User: A phenylalanine flanked by two prolines sits in a loop of my target, a response regulator receiver domain protein from Leptospira interrogans. My binder is a nanobody, numbered sequentially along its chain.

Target: MFSDEISVCLIEDDDEDAILFREYLEEIPFPKYKVTRFKDFPSLFVDIEKNPSKYTIYVVDHFLGLQTGFEILNEIRKVVGSVSAVLISGISKEEIERITSEGGFQGYLEKKNLSAFTLAKTFFEVLKEKEDLRSETDIFF

Starting nanobody: QVQLVESGGGLVQAGGSLRLSCAASGFISNVLLAAWYRQAPGKEREWVAAIEIIFGNIKYADSVKGRFTISRDNAKNTVYLQMNSLKPEDTAVYYCYVFGQKQYWGQGTQVTVSA

The predicted pose of the binder on its target:
Amino acid sequence: MFSDEISVCLIEDDDEDAILFREYLEEIPFPKYKVTRFKDFPSLFVDIEKNPSKYTIYVVDHFLGLQTGFEILNEIRKVVGSVSAVLISGISKEEIERITSEGGFQGYLEKKNLSAFTLAKTFFEVLKEKEDLRSETDIFF
Amino acid sequence: QVQLVESGGGLVQAGGSLRLSCAASGFISNVLLAAWYRQAPGKEREWVAAIEIIFGNIKYADSVKGRFTISRDNAKNTVYLQMNSLKPEDTAVYYCYVFGQKQYWGQGTQVTVSA
Repeated sequence: MFSDEISVCLIEDDDEDAILFREYLEEIPFPKYKVTRFKDFPSLFVDIEKNPSKYTIYVVDHFLGLQTGFEILNEIRKVVGSVSAVLISGISKEEIERITSEGGFQGYLEKKNLSAFTLAKTFFEVLKEKEDLRSETDIFF
Repeated sequence: QVQLVESGGGLVQAGGSLRLSCAASGFISNVLLAAWYRQAPGKEREWVAAIEIIFGNIKYADSVKGRFTISRDNAKNTVYLQMNSLKPEDTAVYYCYVFGQKQYWGQGTQVTVSA
């Protein structure tokens, strides 16, 4: 539903990266996104344990101290079940795929490519998986 | 430098119709959505309608829903706004907007709806 504010959970321990992420999302014309940032999983767990449907999209930094984004996603899934998740990383998708066979993210962004455009494109793709294209699409497409 | 050019504005009687067009002066790549905004005198620019280019999702502001239709000609790189059942409060400068890897605004076209 593009008319409503979409709730986004960001797990990112670097304050400057979190600020940049929020600023990029604010540049997206629609839908509007509300970001709630957590530095680690324990703080997120407190927030979602009694309301596991709170967030529409989870954005997880791949390197959070000693934990990987995949380990964090696995912990989130124990609480929430099925999630729509995007991995952000300082290394390329190809390098990540060489390191692990883990999956579960619907989108991937390398930090050097992070922008309002790349976030919007990724989020549109994630949201498309949740929505039927029965909206008022013109027939000449 | 690519520019967006609106056309189709003008003076129309309440209850009438206008069709706005927005064309790019050159090629624009990596477009995610196109939109129409409007600005009445002394007011802030407000969003009117949007179309997501790749997936075709369309959204309207509540004030125009059911009266306005946004569309795109996939062959001409052109976006349209069909405005029906026009009211005096629709009087504004209408701007075309393209969001993607770069952001583009048109110069605007005046729409005036007389009682």

How should I read each step?

Expert: Each step is compared with the parent, the best design so far. All structures and outcomes here are a model's predictions, plausible but untested by experiment.

User: What does Leu33Val do in the nanobody's CDR1?

Expert: It is predicted to be advantageous and becomes the parent. The starting design has no reliable placement, whereas Val33 rests against the target's Pro29 and Phe124. A shorter hydrophobic side chain may fit better between these rings.

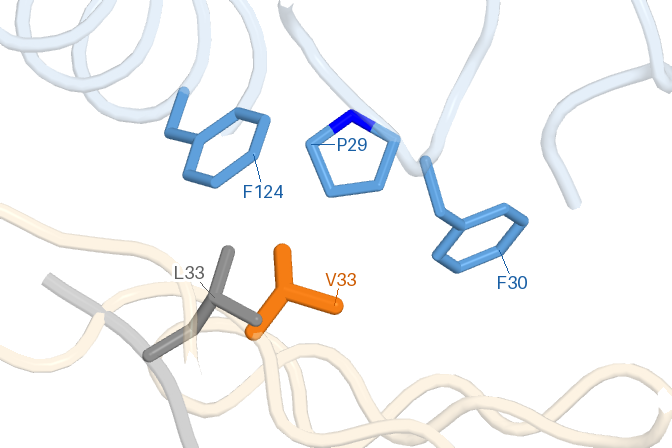
Leu33Val near target Pro29, Phe30 and Phe124, with the old side chain gray, the new one orange and target residues blue. Here and below, any dashes link polar atoms that lie close in one sampled model; the description keeps to bonds found in a majority of the models.

User: What about Asn57Ile/Gly100Phe?

Expert: Computed binding goes down sharply, so the parent stays. Asn57 in CDR2 lay against the target's Phe2, and Gly100 in CDR3 grazed its Phe117; now the model cannot place the nanobody. A ring replacing glycine could crowd the interface, but this pair cannot separate the causes.

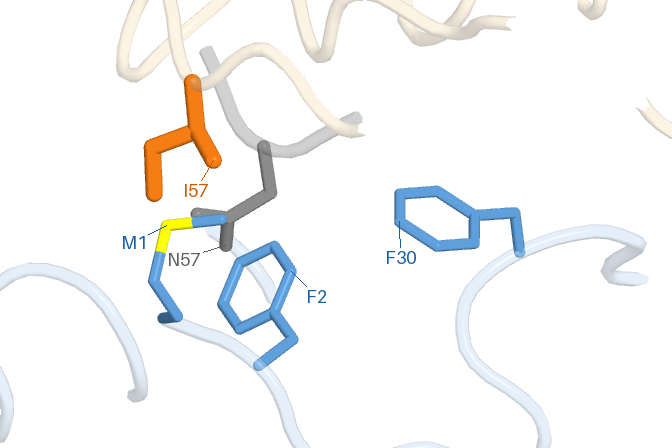
Asn57Ile with target Met1, Phe2 and Phe30.

User: And Leu32Phe/Ile54Phe/Phe55His/Asn57Leu?

Expert: The set is predicted to be damaging and is dropped. In the parent, Leu32 lies along the target's helix at Phe117, Ala120, Lys121 and Phe124. Phe55 meets target Lys128, Asn57 meets Phe2, and Ile54 has no consistent partner. The variant's placement is uncertain; extra bulk at Leu32's well-surrounded position is one possible reason.

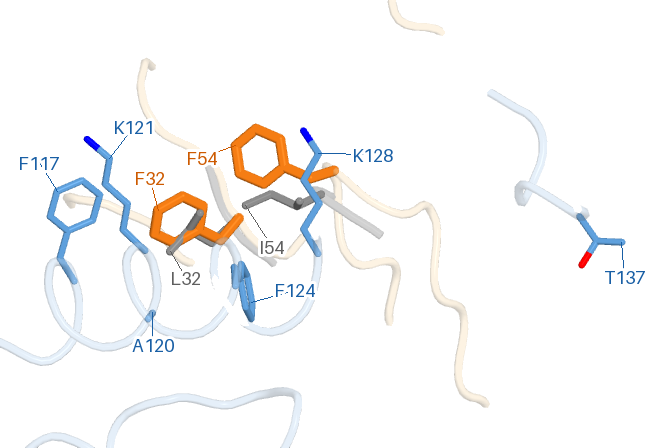
Leu32Phe and Ile54Phe with target Phe117, Ala120, Lys121, Phe124 and Lys128.

User: How does Gly100Ala fare?

Expert: It is predicted to be tolerated, with no real gain, and is not kept. Alanine brushes the target's Phe117 just as glycine does, while the nanobody's Asn57 picks up target Phe30. There seems to be room for a methyl group, but little reward.

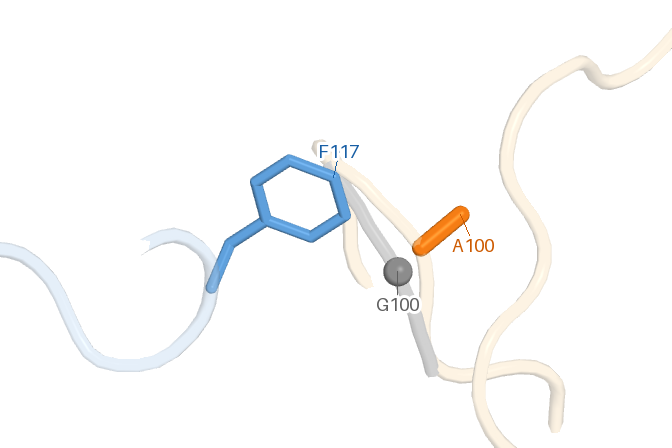
Gly100Ala beside target Phe117.

User: What happens with Tyr97Trp/Phe99Ala in CDR3?

Expert: Predicted affinity falls steeply, and the parent stands. Tyr97 lay against the target's Pro29, while Phe99 bridged Ile28 and Pro29 in the loop and Ala116 and Ala120 in the helix. No dependable complex remains. Alanine probably leaves that hydrophobic patch uncovered, though the larger tryptophan could also interfere.

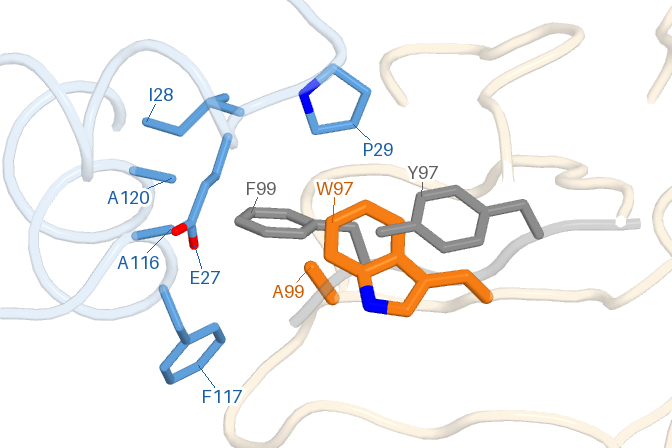
Phe99Ala and Tyr97Trp with target Ile28, Pro29, Ala116 and Ala120.

User: And Phe55Tyr in CDR2?

Expert: Computed binding goes up, and the mutation is carried forward. Phenylalanine met only the target's Lys128; after a shift in the pose, tyrosine also reaches Phe124 and Glu125. Its hydroxyl may suit these partly charged surroundings, but the visible gain is broader packing.

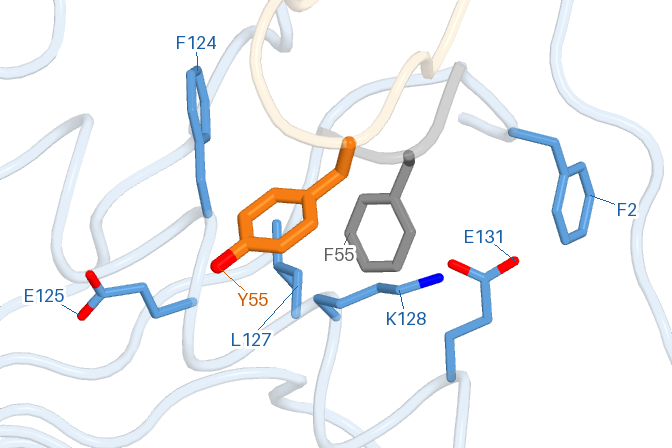
Phe55Tyr with target Phe124, Glu125 and Lys128.

User: What does Val33Asn do?

Expert: It is predicted to be severely damaging, so valine stays. The fit against the target's Pro29 and Phe124 gives way to an unresolved pose. Asparagine's amide probably gives up water without finding polar partners. Together with the leucine result, this suggests the position needs to be both compact and nonpolar.

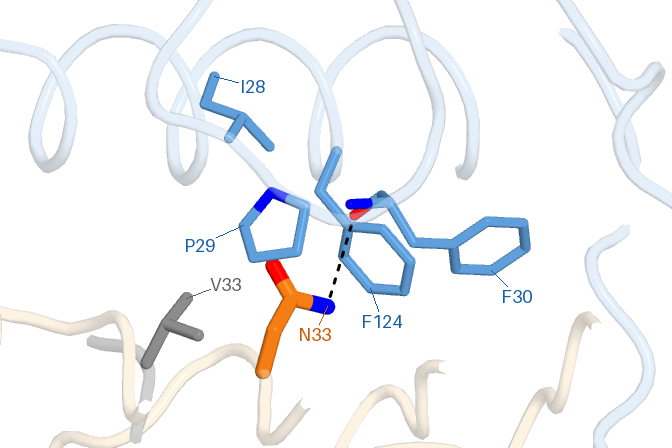
Val33Asn with target Ile28, Pro29, Phe30 and Phe124.

User: And Phe99Leu?

Expert: Predicted affinity falls a long way, and Phe99 is retained. With leucine replacing the ring that spanned target Ile28, Pro29, Ala116 and Ala120, the model finds no convincing placement. Being hydrophobic is apparently insufficient: a broad, flat side chain likely covers the small alanines and reaches the loop better.

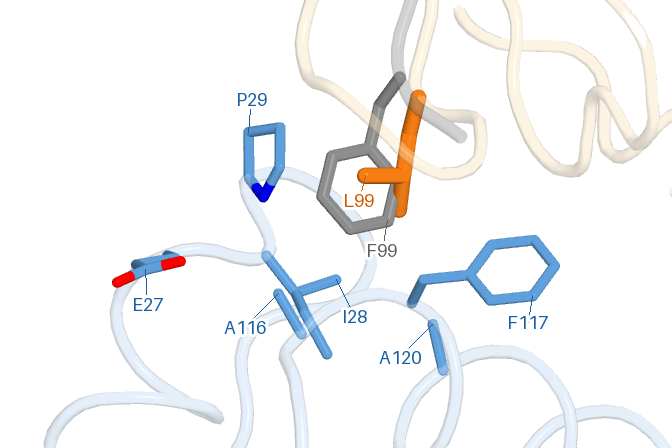
Phe99Leu with target Ile28, Pro29, Ala116 and Ala120.

User: What about Ile58Val in CDR2?

Expert: Computed binding is essentially unchanged, so the parent stays. The pose moves, but either residue only skims the target's Phe30, suggesting that the lost methyl group contributes little.

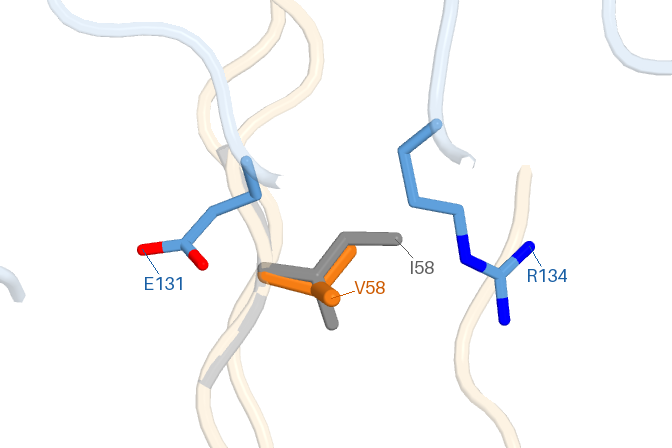
Ile58Val with target Glu131 and Arg134, the old binder overlaid on the new pose.

User: How does Leu32Met/Phe99Val fare?

Expert: The pair is predicted to be very damaging and is discarded. Leu32 lay against target Phe117, Ala120 and Lys121, and Phe99 joined loop to helix; the variant has no trustworthy pose. Losing the ring could suffice, as it did with leucine, so methionine's own effect is unknown.

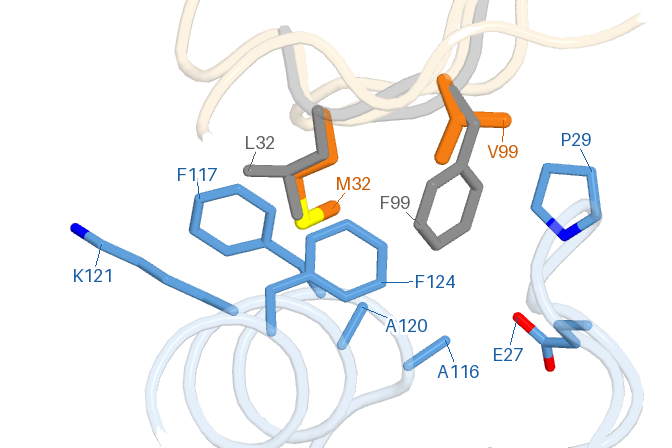
Phe99Val and Leu32Met with target Pro29, Ala116, Phe117 and Ala120, the variant overlaid on the earlier design's pose.

User: And Glu52Asn/Tyr55Leu/Ile58Thr/Gln101Glu?

Expert: Predicted affinity rises substantially, making this the parent. In CDR2, Asn52 keeps glutamate's contacts with target Phe30 and Phe124 and adds a hydrogen bond to the Phe30 backbone. Leu55 keeps Phe124 and Lys128 but trades Glu125 for the nonpolar Pro31 and Leu127. Thr58 still skims Phe30, and Glu101 in CDR3 meets Phe117 as glutamine did.

The pose also shifts, bringing the nanobody's Leu32 and Ile54 onto Phe124, and its Val33 onto Phe30. A neutral amide beside aromatic rings and better hydrophobic packing are plausible explanations, but no single mutation can take the credit.

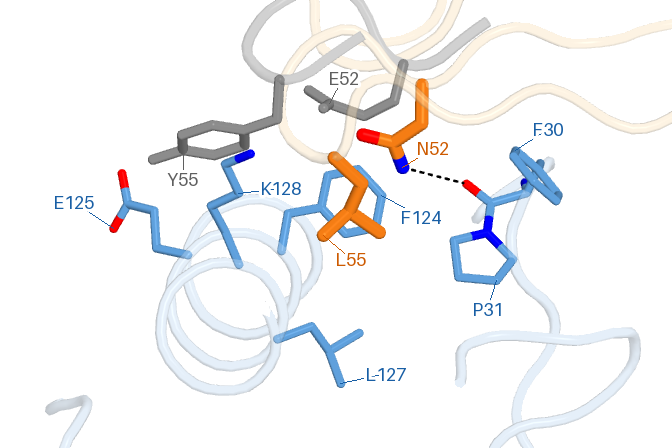
Tyr55Leu and Glu52Asn with target Phe30, Pro31, Phe124, Leu127 and Lys128.

User: What comes of Asn52Pro/Ile54Val/Asn57Gln/Glu101Phe?

Expert: Computed binding goes down drastically, and none is kept. The model loses the arrangement that held Asn52 against target Phe30 and Phe124, Ile54 against Phe124, Asn57 against Phe30 and Glu101 against Phe117. Proline cannot donate a hydrogen bond and may distort CDR2, though the other mutations could contribute.

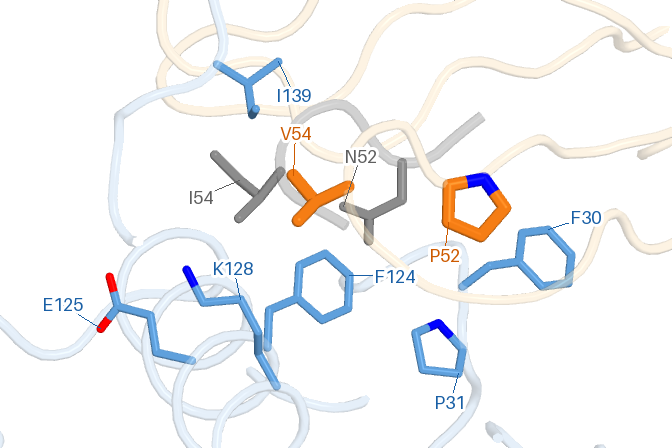
Ile54Val and Asn52Pro with target Phe30, Pro31 and Phe124.

User: What about Asn57Ile alone?

Expert: It is predicted to be tolerated, without improving on the parent, so Asn57 stays. Isoleucine keeps the target's Phe30 and adds Phe2, an extra contact that brings no evident benefit. This points toward Gly100Phe as the trouble in the earlier pair, although the parent differed then.

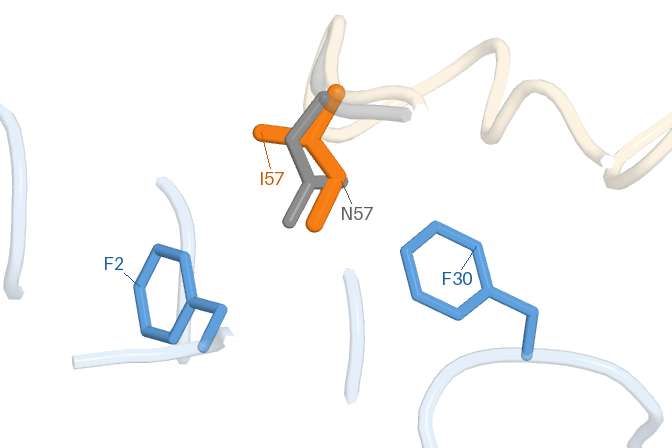
Asn57Ile with target Phe2 and Phe30.

User: And Ile53Val/Gly56Glu in CDR2?

Expert: Predicted affinity rises, and both are carried forward. Position 53 has no stable target contact either way. Unlike glycine, Glu56 just reaches the target's Lys128, and the nanobody's Ile54 gains target Glu125. Charge attraction to the lysine or a subtle loop adjustment might help, but these sparse contacts do not settle the cause.

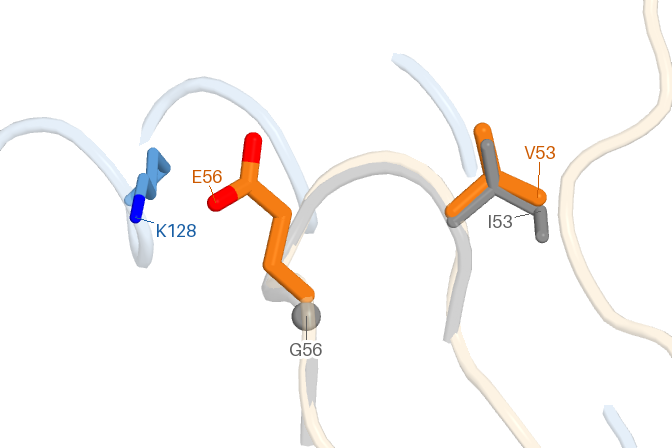
Gly56Glu and Ile53Val with target Lys128.

User: What does Ile51Thr/Leu55Arg/Thr58His/Phe99Leu do?

Expert: It is predicted to be highly damaging, leaving the parent in place. Ile51 and Thr58 only grazed target Phe30, but Leu55 sat among Pro31, Phe124, Leu127 and Lys128, and Phe99 bridged loop and helix. The variant cannot be reliably positioned. Arginine may suit its nonpolar and positive neighbors poorly, yet Phe99Leu was very damaging alone and could explain the result.

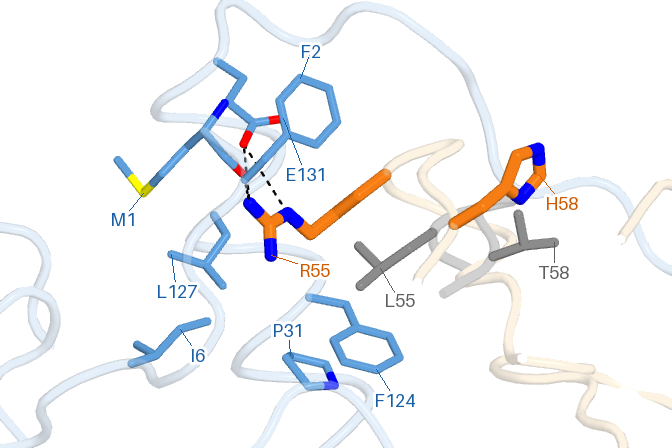
Leu55Arg and Thr58His with target Pro31, Phe124, Leu127 and Glu131.

User: Which design is best overall, and what does this target want?

Expert: The best carries Leu33Val/Glu52Asn/Ile53Val/Phe55Leu/Gly56Glu/Ile58Thr/Gln101Glu. Its computed binding is far above the start's, and its interface is modelled with confidence.

Final nanobody: QVQLVESGGGLVQAGGSLRLSCAASGFISNVLVAAWYRQAPGKEREWVAAINVILENTKYADSVKGRFTISRDNAKNTVYLQMNSLKPEDTAVYYCYVFGEKQYWGQGTQVTVSA

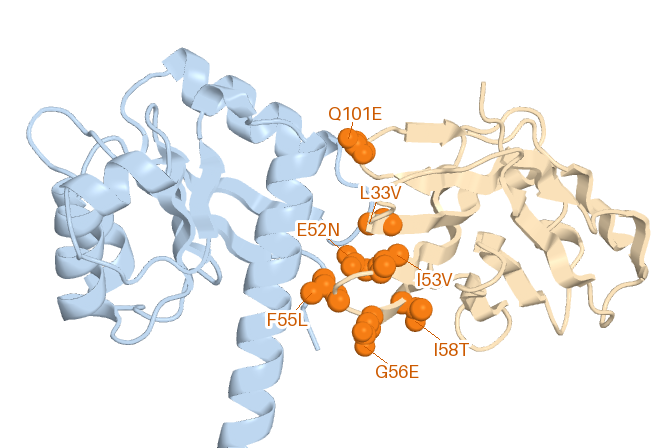
The final complex, with the target pale blue, the binder pale orange and side chains that differ from the start as orange spheres.

The predictions favor hydrophobic coverage of the target's loop from Ile28 to Pro31 and its helix from Ala116 to Lys128. The clearest requirements on the nanobody are an aromatic Phe99 bridging the two and a compact, nonpolar Val33 against Pro29, Phe30 and Phe124.

Around these, the favored design lays Leu32, Ile54 and Leu55 along the helix and Tyr97 against Pro29. Asn52 hydrogen-bonds to the target's Phe30 backbone, and Lys59 forms a salt bridge with its Asp4, though neither interaction is tested alone. Positions 57 and 58 accept some variation.

The predictions argue against smaller aliphatic residues at nanobody position 99, against leucine or asparagine at 33 and, less certainly, against a bulky ring at 100 or proline at 52.